# Fitting a nanobody to a thioredoxin-like protein

A tryptophan, with a glutamate beside it in the same loop, marks the binding site on this thioredoxin-like protein from Endogonales. Every structure here is a prediction, and effects on binding are judged from those models rather than measured.

Target sequence: MSFRDIVRLPILSIFHSPACSKSRATLAILERAIPTAGDPTVPRFRLDVVEYTKQPPTSTQLRLAAQYLGLQGEAVQAMLRPDAPKVRDVDEMIQVVGQDPARLERPIVVDWEGAKAVIGRPPERVEELIRERIEGKDE

Starting nanobody: DVQLQESGGGLVQAGGSLRLSCAASGSLFNQALVGWWRQAPGKEREFVARISNRGRTLLADSVKGRFTISIDSAENTLALQMNRLKPEDTAVYYCFAMLRNDYWGQGTQVTVSS

Predicted complex (target, then binder):
Amino acid sequence: MSFRDIVRLPILSIFHSPACSKSRATLAILERAIPTAGDPTVPRFRLDVVEYTKQPPTSTQLRLAAQYLGLQGEAVQAMLRPDAPKVRDVDEMIQVVGQDPARLERPIVVDWEGAKAVIGRPPERVEELIRERIEGKDE
Amino acid sequence: DVQLQESGGGLVQAGGSLRLSCAASGSLFNQALVGWWRQAPGKEREFVARISNRGRTLLADSVKGRFTISIDSAENTLALQMNRLKPEDTAVYYCFAMLRNDYWGQGTQVTVSS
Repeated sequence: MSFRDIVRLPILSIFHSPACSKSRATLAILERAIPTAGDPTVPRFRLDVVEYTKQPPTSTQLRLAAQYLGLQGEAVQAMLRPDAPKVRDVDEMIQVVGQDPARLERPIVVDWEGAKAVIGRPPERVEELIRERIEGKDE
Repeated sequence: DVQLQESGGGLVQAGGSLRLSCAASGSLFNQALVGWWRQAPGKEREFVARISNRGRTLLADSVKGRFTISIDSAENTLALQMNRLKPEDTAVYYCFAMLRNDYWGQGTQVTVSS
């Protein structure tokens, strides 16, 4: 596999908290899915692990994640911890996370190219997203 | 850090074409998504088109069939071919790249006269 082949892999991001058991379990599921069956030196995707309390998601990342999760209006509350302030829409959710990134629900996994996302609660929800990525319908 | 510089904007009559270009200082293939957004006077910024590092594209419904997004790996440039332009396409067009940070160009004005 050439360097250019690795750079052209689809990118998945996980907004991860090492302190959260569901986030760690979701990350482990993702990591086990990276090697190609039959040739473990060939990765199937790039995994971007973001500790969101150290590197907060951008407003664009949050907006796209909400869209990919199919959340709008008050439903975006699902992207926040249960004790976070109530929000009325995506813009308010972005403000809440911008004020305190720890208020973000975790883990959130995004397939940017595939325009798909899941909240890994329970962690096994990420398995369908991975399967769709690996079986990938390009176009 | 990635720096983005747009070019190719201008004034064009309705029905005409323009090609926007965006030069990048860092590899566009290290970004999850690159694309174009636009902002008309008095309106919120809106999505136009994006392309993944593998060439998968998505265009806004309002521009499907008229606009084409492409990336030139040899030149490390992003392009937007805009055909059959309409007055409602008048806006500042921004080149955009994203993975861990949002990178935006300064914008290029496209004006479509009726």

Residues are numbered sequentially along each chain, not by an antibody scheme. Each candidate carries mutations in the nanobody and is compared with the baseline, the best design so far.

## 1. Is R50V+F96Y expected to increase affinity?

No, a large decrease is expected. In the baseline, CDR2's Arg50 hydrogen-bonds to the backbone of the target's Glu113, while CDR3's Phe96 has no steady contact. Valine's side chain cannot make that bond, which may explain why the candidate has no reliable pose.

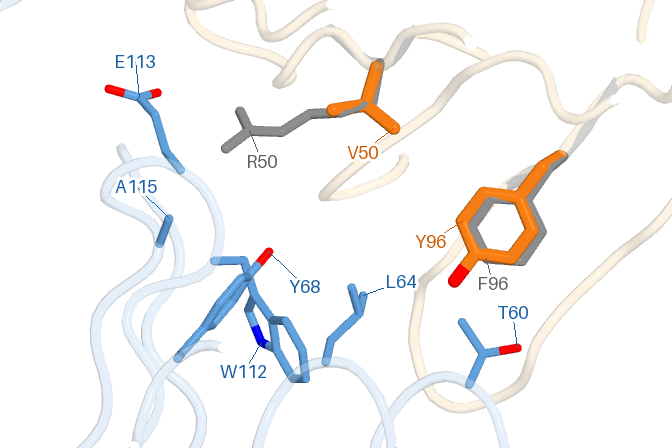
R50V+F96Y laid onto the baseline pose near the target's Thr60, Trp112 and Glu113, with old side chains gray, new ones orange and target residues blue. The close-ups each come from a single predicted structure, whose polar contacts are dashed; the text goes by what most predictions agree on, which may be fewer bonds.

## 2. Is R50K+D102N predicted to bind worse than the baseline?

Yes, far worse, and its placement is uncertain. Lysine keeps Arg50's charge but has less reach and fewer hydrogen-bond donors. In CDR3, asparagine removes the charge from Asp102, which hydrogen-bonds to the target's Thr58 and Thr60. Either modest change could be responsible.

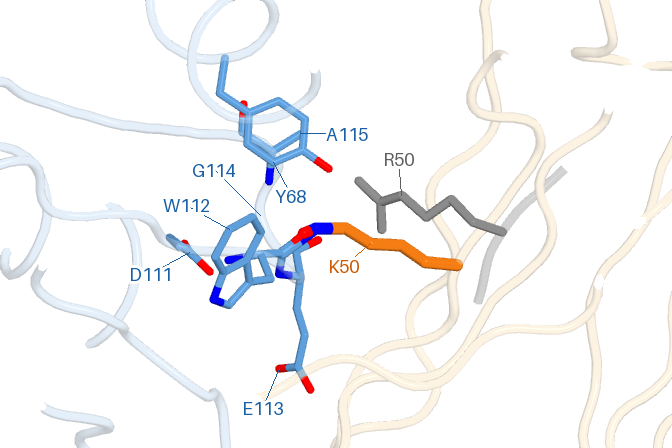
R50K near the target's Trp112, Glu113 and Gly114.

## 3. Does A32G+R56S help or hurt modelled binding?

It hurts badly. CDR1's Ala32 rests against the target's Trp112, and CDR2's Arg56 forms a salt bridge with the target's Asp138. Glycine gives up the methyl group and serine the charge, plausibly weakening both contacts. No convincing complex emerges.

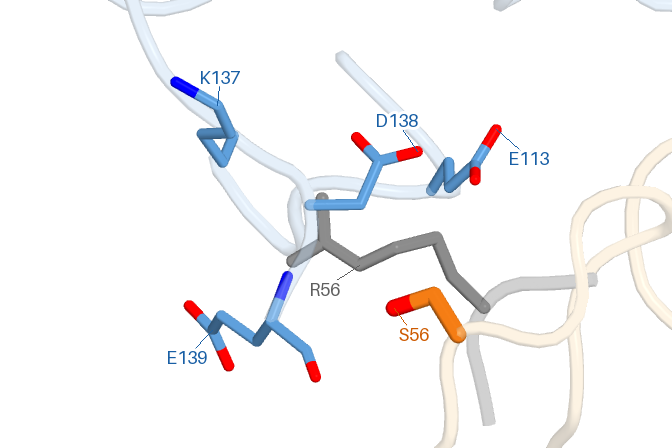
R56S near the target's Glu113, Lys137 and Asp138.

## 4. F29E+L99D: keep or toss, on predicted binding?

Keep; predicted binding improves, and this becomes the baseline. CDR1's Phe29 lies against the target's Val7 and Arg8, whereas Glu29 forms a salt bridge with Arg8. CDR3's Asp99 retains leucine's backbone hydrogen bond to the target's Gln61, and the binder's Ala32 gains contact with the target's Ile11. The charge pairing may help, though neither mutation is tested alone.

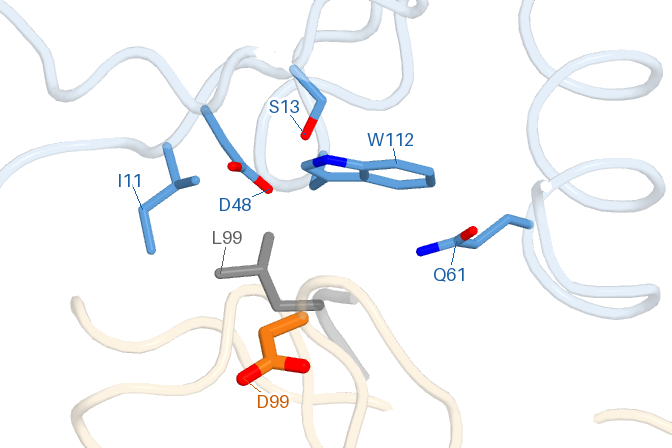
L99D near the target's Asp48, Gln61 and Trp112.

## 5. Would R50T+R100W help or hurt the modelled interaction?

It would hurt greatly. Threonine is probably too short to reproduce Arg50's bond to the target backbone. CDR3's Arg100 lies against the target's Asp48 and Gln55 and hydrogen-bonds to the Val49 backbone, a polar setting that may suit tryptophan poorly. The candidate cannot be placed with confidence.

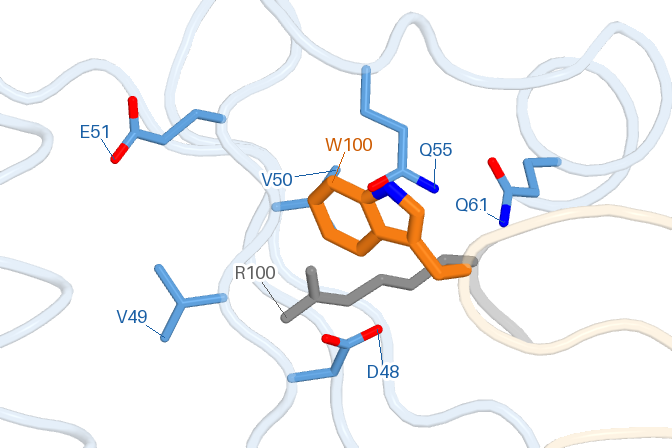
R100W laid onto the baseline pose near the target's Asp48, Val49 and Gln55.

## 6. What is the predicted consequence of E29L+S52D for target engagement?

Much weaker engagement, with no dependable pose. Leucine cannot keep Glu29's salt bridge to the target's Arg8. CDR2's Ser52 hydrogen-bonds to the target's Glu113, so aspartate would put one negative charge beside another, a likely source of repulsion.

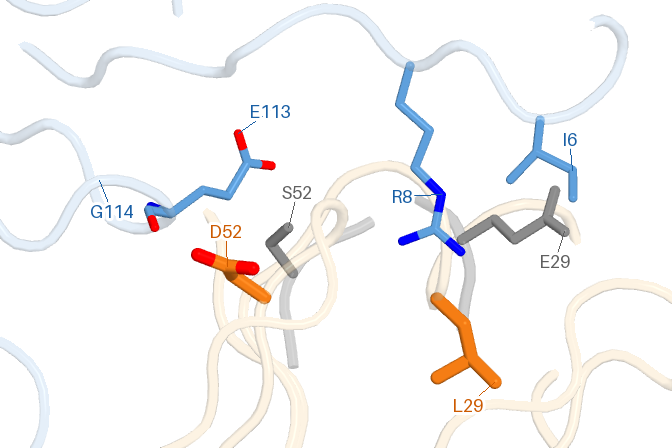
E29L+S52D near the target's Arg8 and Glu113.

## 7. Is R54Y+D102Q expected to raise affinity?

No, a steep drop is expected. CDR2's Arg54 lies along the target's Arg8, Leu9 and Pro10 and forms a salt bridge with Glu113, which tyrosine cannot do. Glutamine makes position 102 longer and neutral, perhaps disturbing its bonds to the target's threonines. The binding mode is left unresolved.

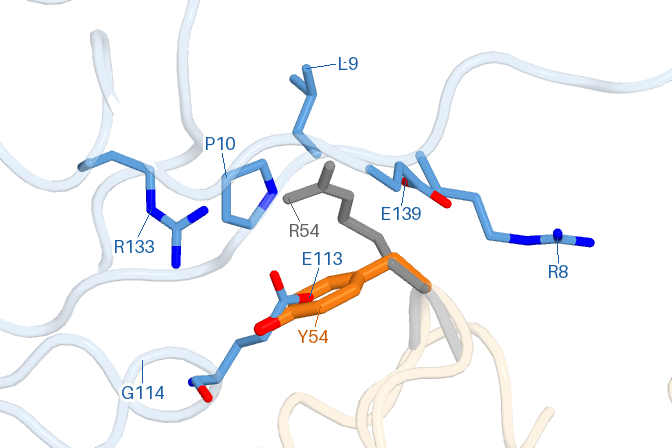
R54Y laid onto the baseline pose near the target's Pro10, Glu113 and Arg133.

## 8. Is R54L+M98I worse than the baseline in predicted binding?

Yes, much worse, without a trustworthy pose. Leucine removes Arg54's charge, and any relief from repulsion by the target's nearby Arg133 appears insufficient. CDR3's flexible Met98 fits against the target's Gln61, Leu64 and Trp112, where branched isoleucine may sit less easily.

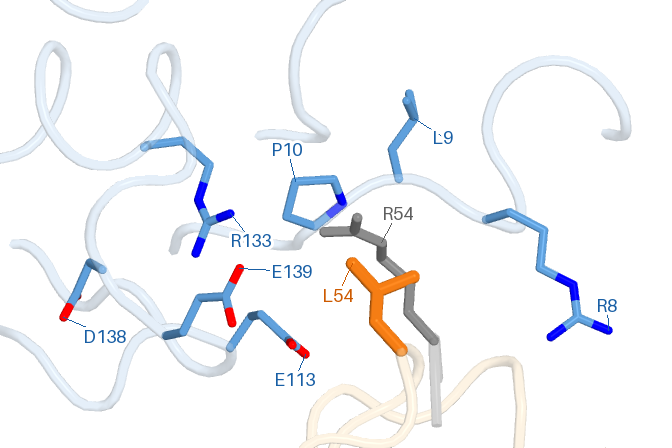
R54L near the target's Pro10, Glu113 and Arg133.

## 9. R100K+D102K: keep or toss, going by modelled binding?

Toss; modelled binding worsens sharply, and the pose is uncertain. Lysine preserves Arg100's charge but lacks the flat guanidinium group that suits its polar surroundings. At 102, lysine reverses the charge and replaces a hydrogen-bond acceptor with a donor, probably a poor match for the target's Thr58 and Thr60.

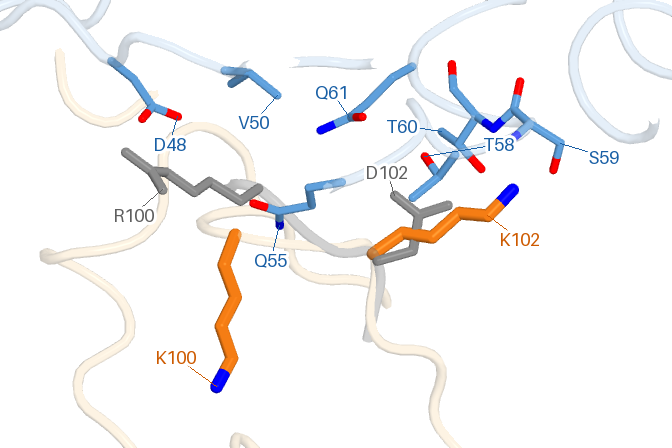
R100K+D102K laid onto the baseline pose near the target's Asp48, Gln55, Thr58 and Thr60.

## 10. Does Q31V+N53R help or hurt predicted binding?

It helps, and the baseline takes on both mutations. CDR1's Val31, like the glutamine it replaces, only grazes the target's Ile11. CDR2's Arg53 keeps asparagine's hydrogen bond to the target's Leu9 backbone, lies against Arg8 and Ile11, and bonds to Glu113 through its own backbone.

Elsewhere, the binder's Ala24 and Leu28 meet the target's Phe3, and Glu29 trades its salt bridge for a backbone hydrogen bond to the target's Arg46. The broader fit seems to outweigh placing Arg53 near the positive Arg8 and Arg46.

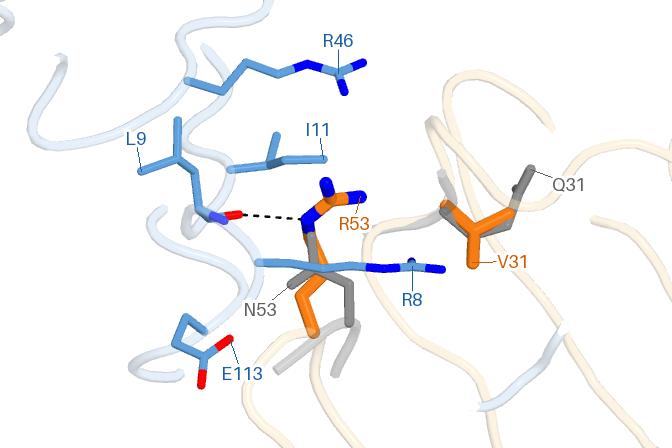
Q31V+N53R near the target's Arg8, Leu9, Ile11 and Arg46.

## 11. Would N30R+V31L help or hurt the computed interaction?

It would hurt severely, leaving no credible pose. CDR1's Asn30 hydrogen-bonds to the target's Arg46, and an arginine in its place would probably be repelled. Val31 makes so little contact that leucine's role is unclear.

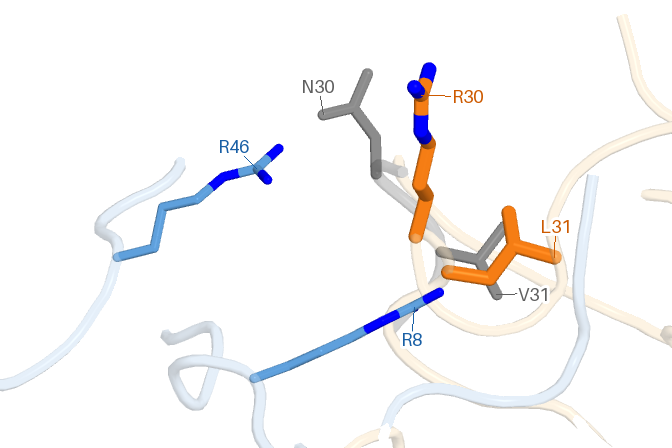
N30R+V31L laid onto the baseline pose near the target's Arg8 and Arg46.

## 12. What does the prediction say of L28Y+L58M and target engagement?

It points to far weaker engagement. CDR1's Leu28 rests on the target's Phe3, but Tyr28 meets Ser2 instead. CDR2's position 58 only brushes the target's Ala115 with either side chain. The binder's Arg50 also loses its bond to the target's Glu113 backbone, so the cost may come from both ends of the site.

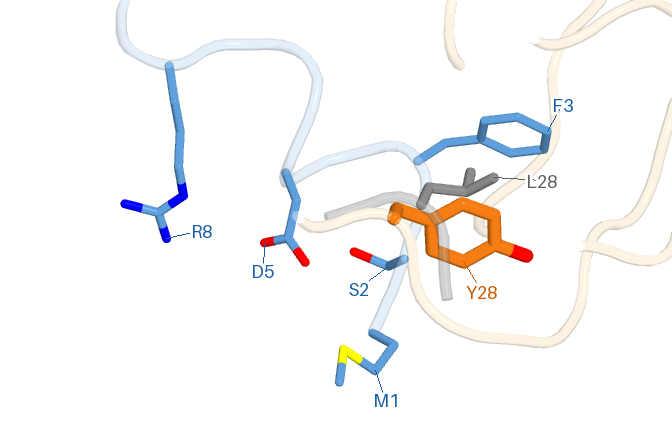
L28Y near the target's Ser2 and Phe3.

## 13. Is R54K+D102R expected to strengthen binding?

No, a large loss is expected, and the complex is poorly defined. Arg54 now lies against the target's Pro10 and Glu113, and lysine keeps its charge but not its shape. Arginine at 102 replaces the short acid bonded to the target's Thr58 and Thr60 with a long base, which could account for the loss by itself.

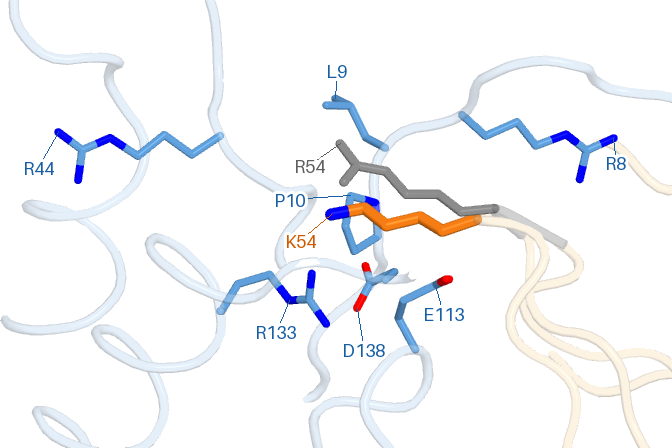
R54K laid onto the baseline pose near the target's Pro10, Glu113 and Arg133.

## 14. Is A32F+L58V predicted to bind worse than the baseline?

Yes, far worse. Phe32 keeps alanine's contact with the target's Trp112 and adds Ile11, while Val58 has no steady contact. The binder's Arg53 gains a salt bridge to the target's Glu113 but leaves Ile11, and framework Trp37 leaves the target's Thr60. The larger ring may displace its neighbors.

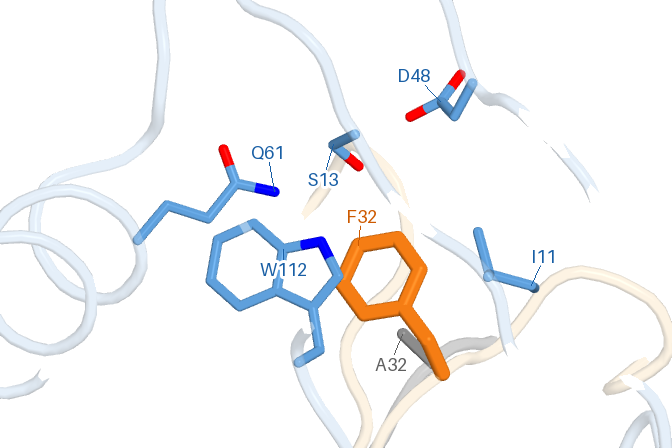
A32F near the target's Ile11 and Trp112.

## 15. Does L28I+R56Q help or hurt binding in the model?

It hurts a great deal, and no firm pose is found. Isoleucine branches closer to the backbone than Leu28, possibly spoiling the fit against the target's Phe3. Neutral glutamine cannot maintain Arg56's salt bridge to the target's Asp138.

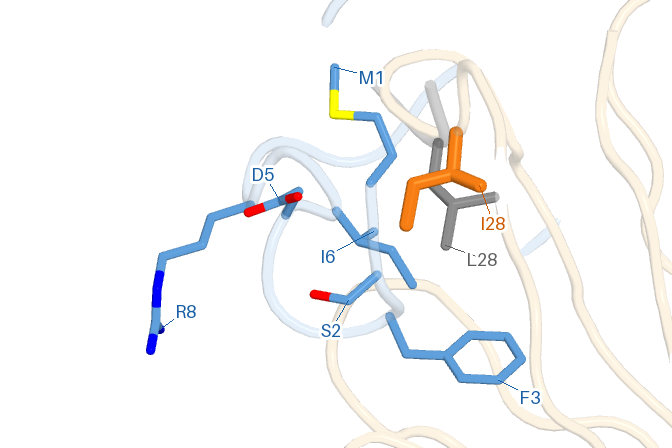
L28I near the target's Phe3 and Ile6.

## 16. Would L28F+V34M help or hurt the predicted interaction?

It would help, making this the new baseline. Phe28 keeps leucine's contact with the target's Phe3 and adds Ser2, while CDR1's Met34 touches Phe3 as valine does. The binder's Val31 and Arg53 also reach that ring, as its Ala24 and Leu78 lose touch.

A snugger nonpolar pocket is a plausible explanation. The earlier Tyr28 candidate fares poorly, so a ring alone is no guarantee; its hydroxyl or the accompanying mutations may make the difference.

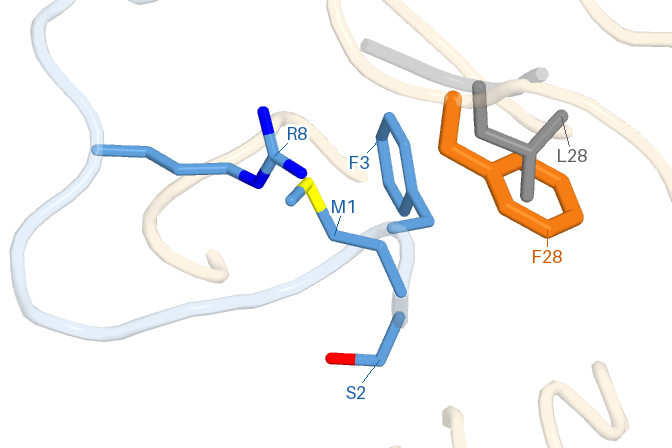
L28F near the target's Ser2 and Phe3.

## 17. L33F+R53M: keep or toss, on computed binding?

Toss; computed binding is far worse. CDR1's Phe33 adds the target's Leu64 to leucine's contact with Trp112. Met53 meets the target's Ile6 and the Arg8 backbone, but gives up arginine's contacts with Phe3, Leu9, Ile11 and Glu113. The binder's Trp37 also loses the target's Thr60 and Arg63. Removing a like charge apparently does not repay these losses.

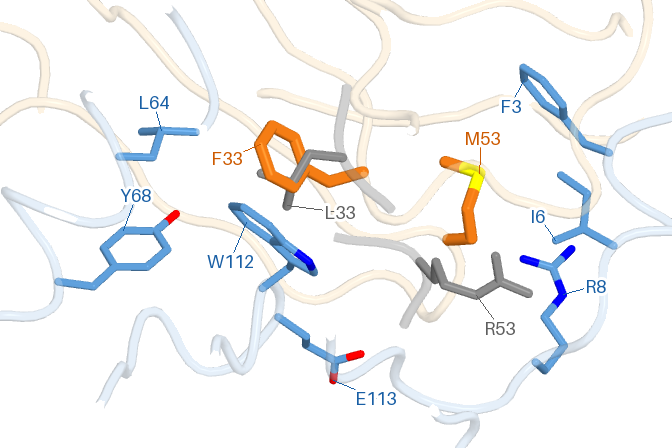
L33F+R53M near the target's Phe3, Ile6, Leu64 and Trp112.

## 18. What is the expected consequence of E29P+A32L for target engagement?

Much weaker engagement. Pro29 loses glutamate's backbone hydrogen bond to the target's Arg46 and only skims Val7 and Arg46. Leu32 reaches the target's Ile11 as well as Trp112, but the binder's Trp37 loses the target's Thr60 and Leu64, and Val31 leaves Phe3. As with Phe32, extra bulk may shift the wider fit.

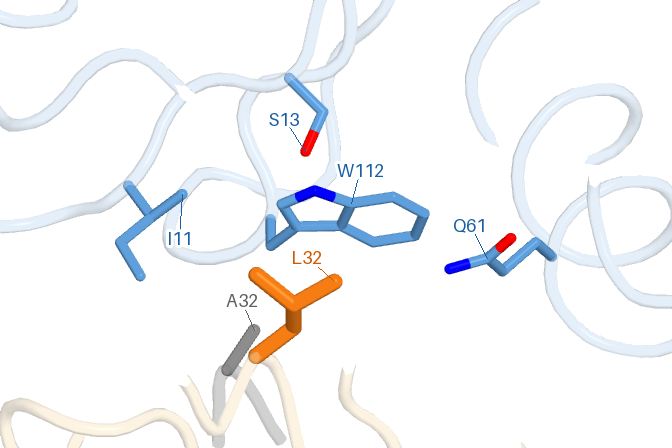
A32L near the target's Ile11 and Trp112.

## Which design comes out best?

Candidate 16, which carries L28F+F29E+Q31V+V34M+N53R+L99D. It is predicted to bind far better than the starting nanobody, with a confidently modelled interface.

Final sequence: DVQLQESGGGLVQAGGSLRLSCAASGSFENVALMGWWRQAPGKEREFVARISRRGRTLLADSVKGRFTISIDSAENTLALQMNRLKPEDTAVYYCFAMDRNDYWGQGTQVTVSS

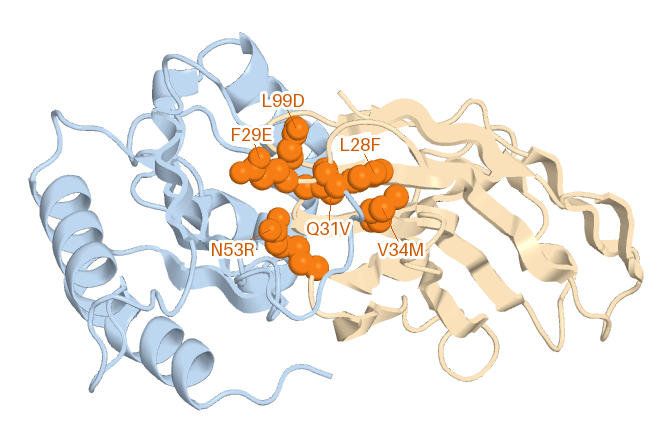
The whole final complex, with the target pale blue, the binder pale orange and the side chains that differ from the start as orange spheres.

## What does this target want from a binder?

Every candidate changes a pair of residues, so preferences at single positions remain inferences.

Around the target's Phe3, the predictions favor nonpolar side chains: the binder's Phe28, Val31 and Met34. Against the target's Trp112, they favor a small Ala32 alongside Leu33 and flexible Met98. The target's Arg46 is met by neutral Asn30 and the backbone of Glu29.

Along the target's Glu113 loop, they favor arginines at binder positions 50, 53, 54 and 56, with a small, neutral Ser52. In CDR3, they favor Arg100 beside the target's Asp48 and Gln55, and Asp102 bonded to Thr58 and Thr60. The binder's Asp99 holds the target's Gln61 through its backbone, and framework Trp37 rests on the same helix.

The predictions weigh against replacing those arginines, even with lysine where it is tried, and against replacing Asp102. They also disfavor an acid at 52, a positive charge at 30, proline at 29, and either glycine or extra bulk at 32. A new local contact appears to be worth little if established ones are lost elsewhere.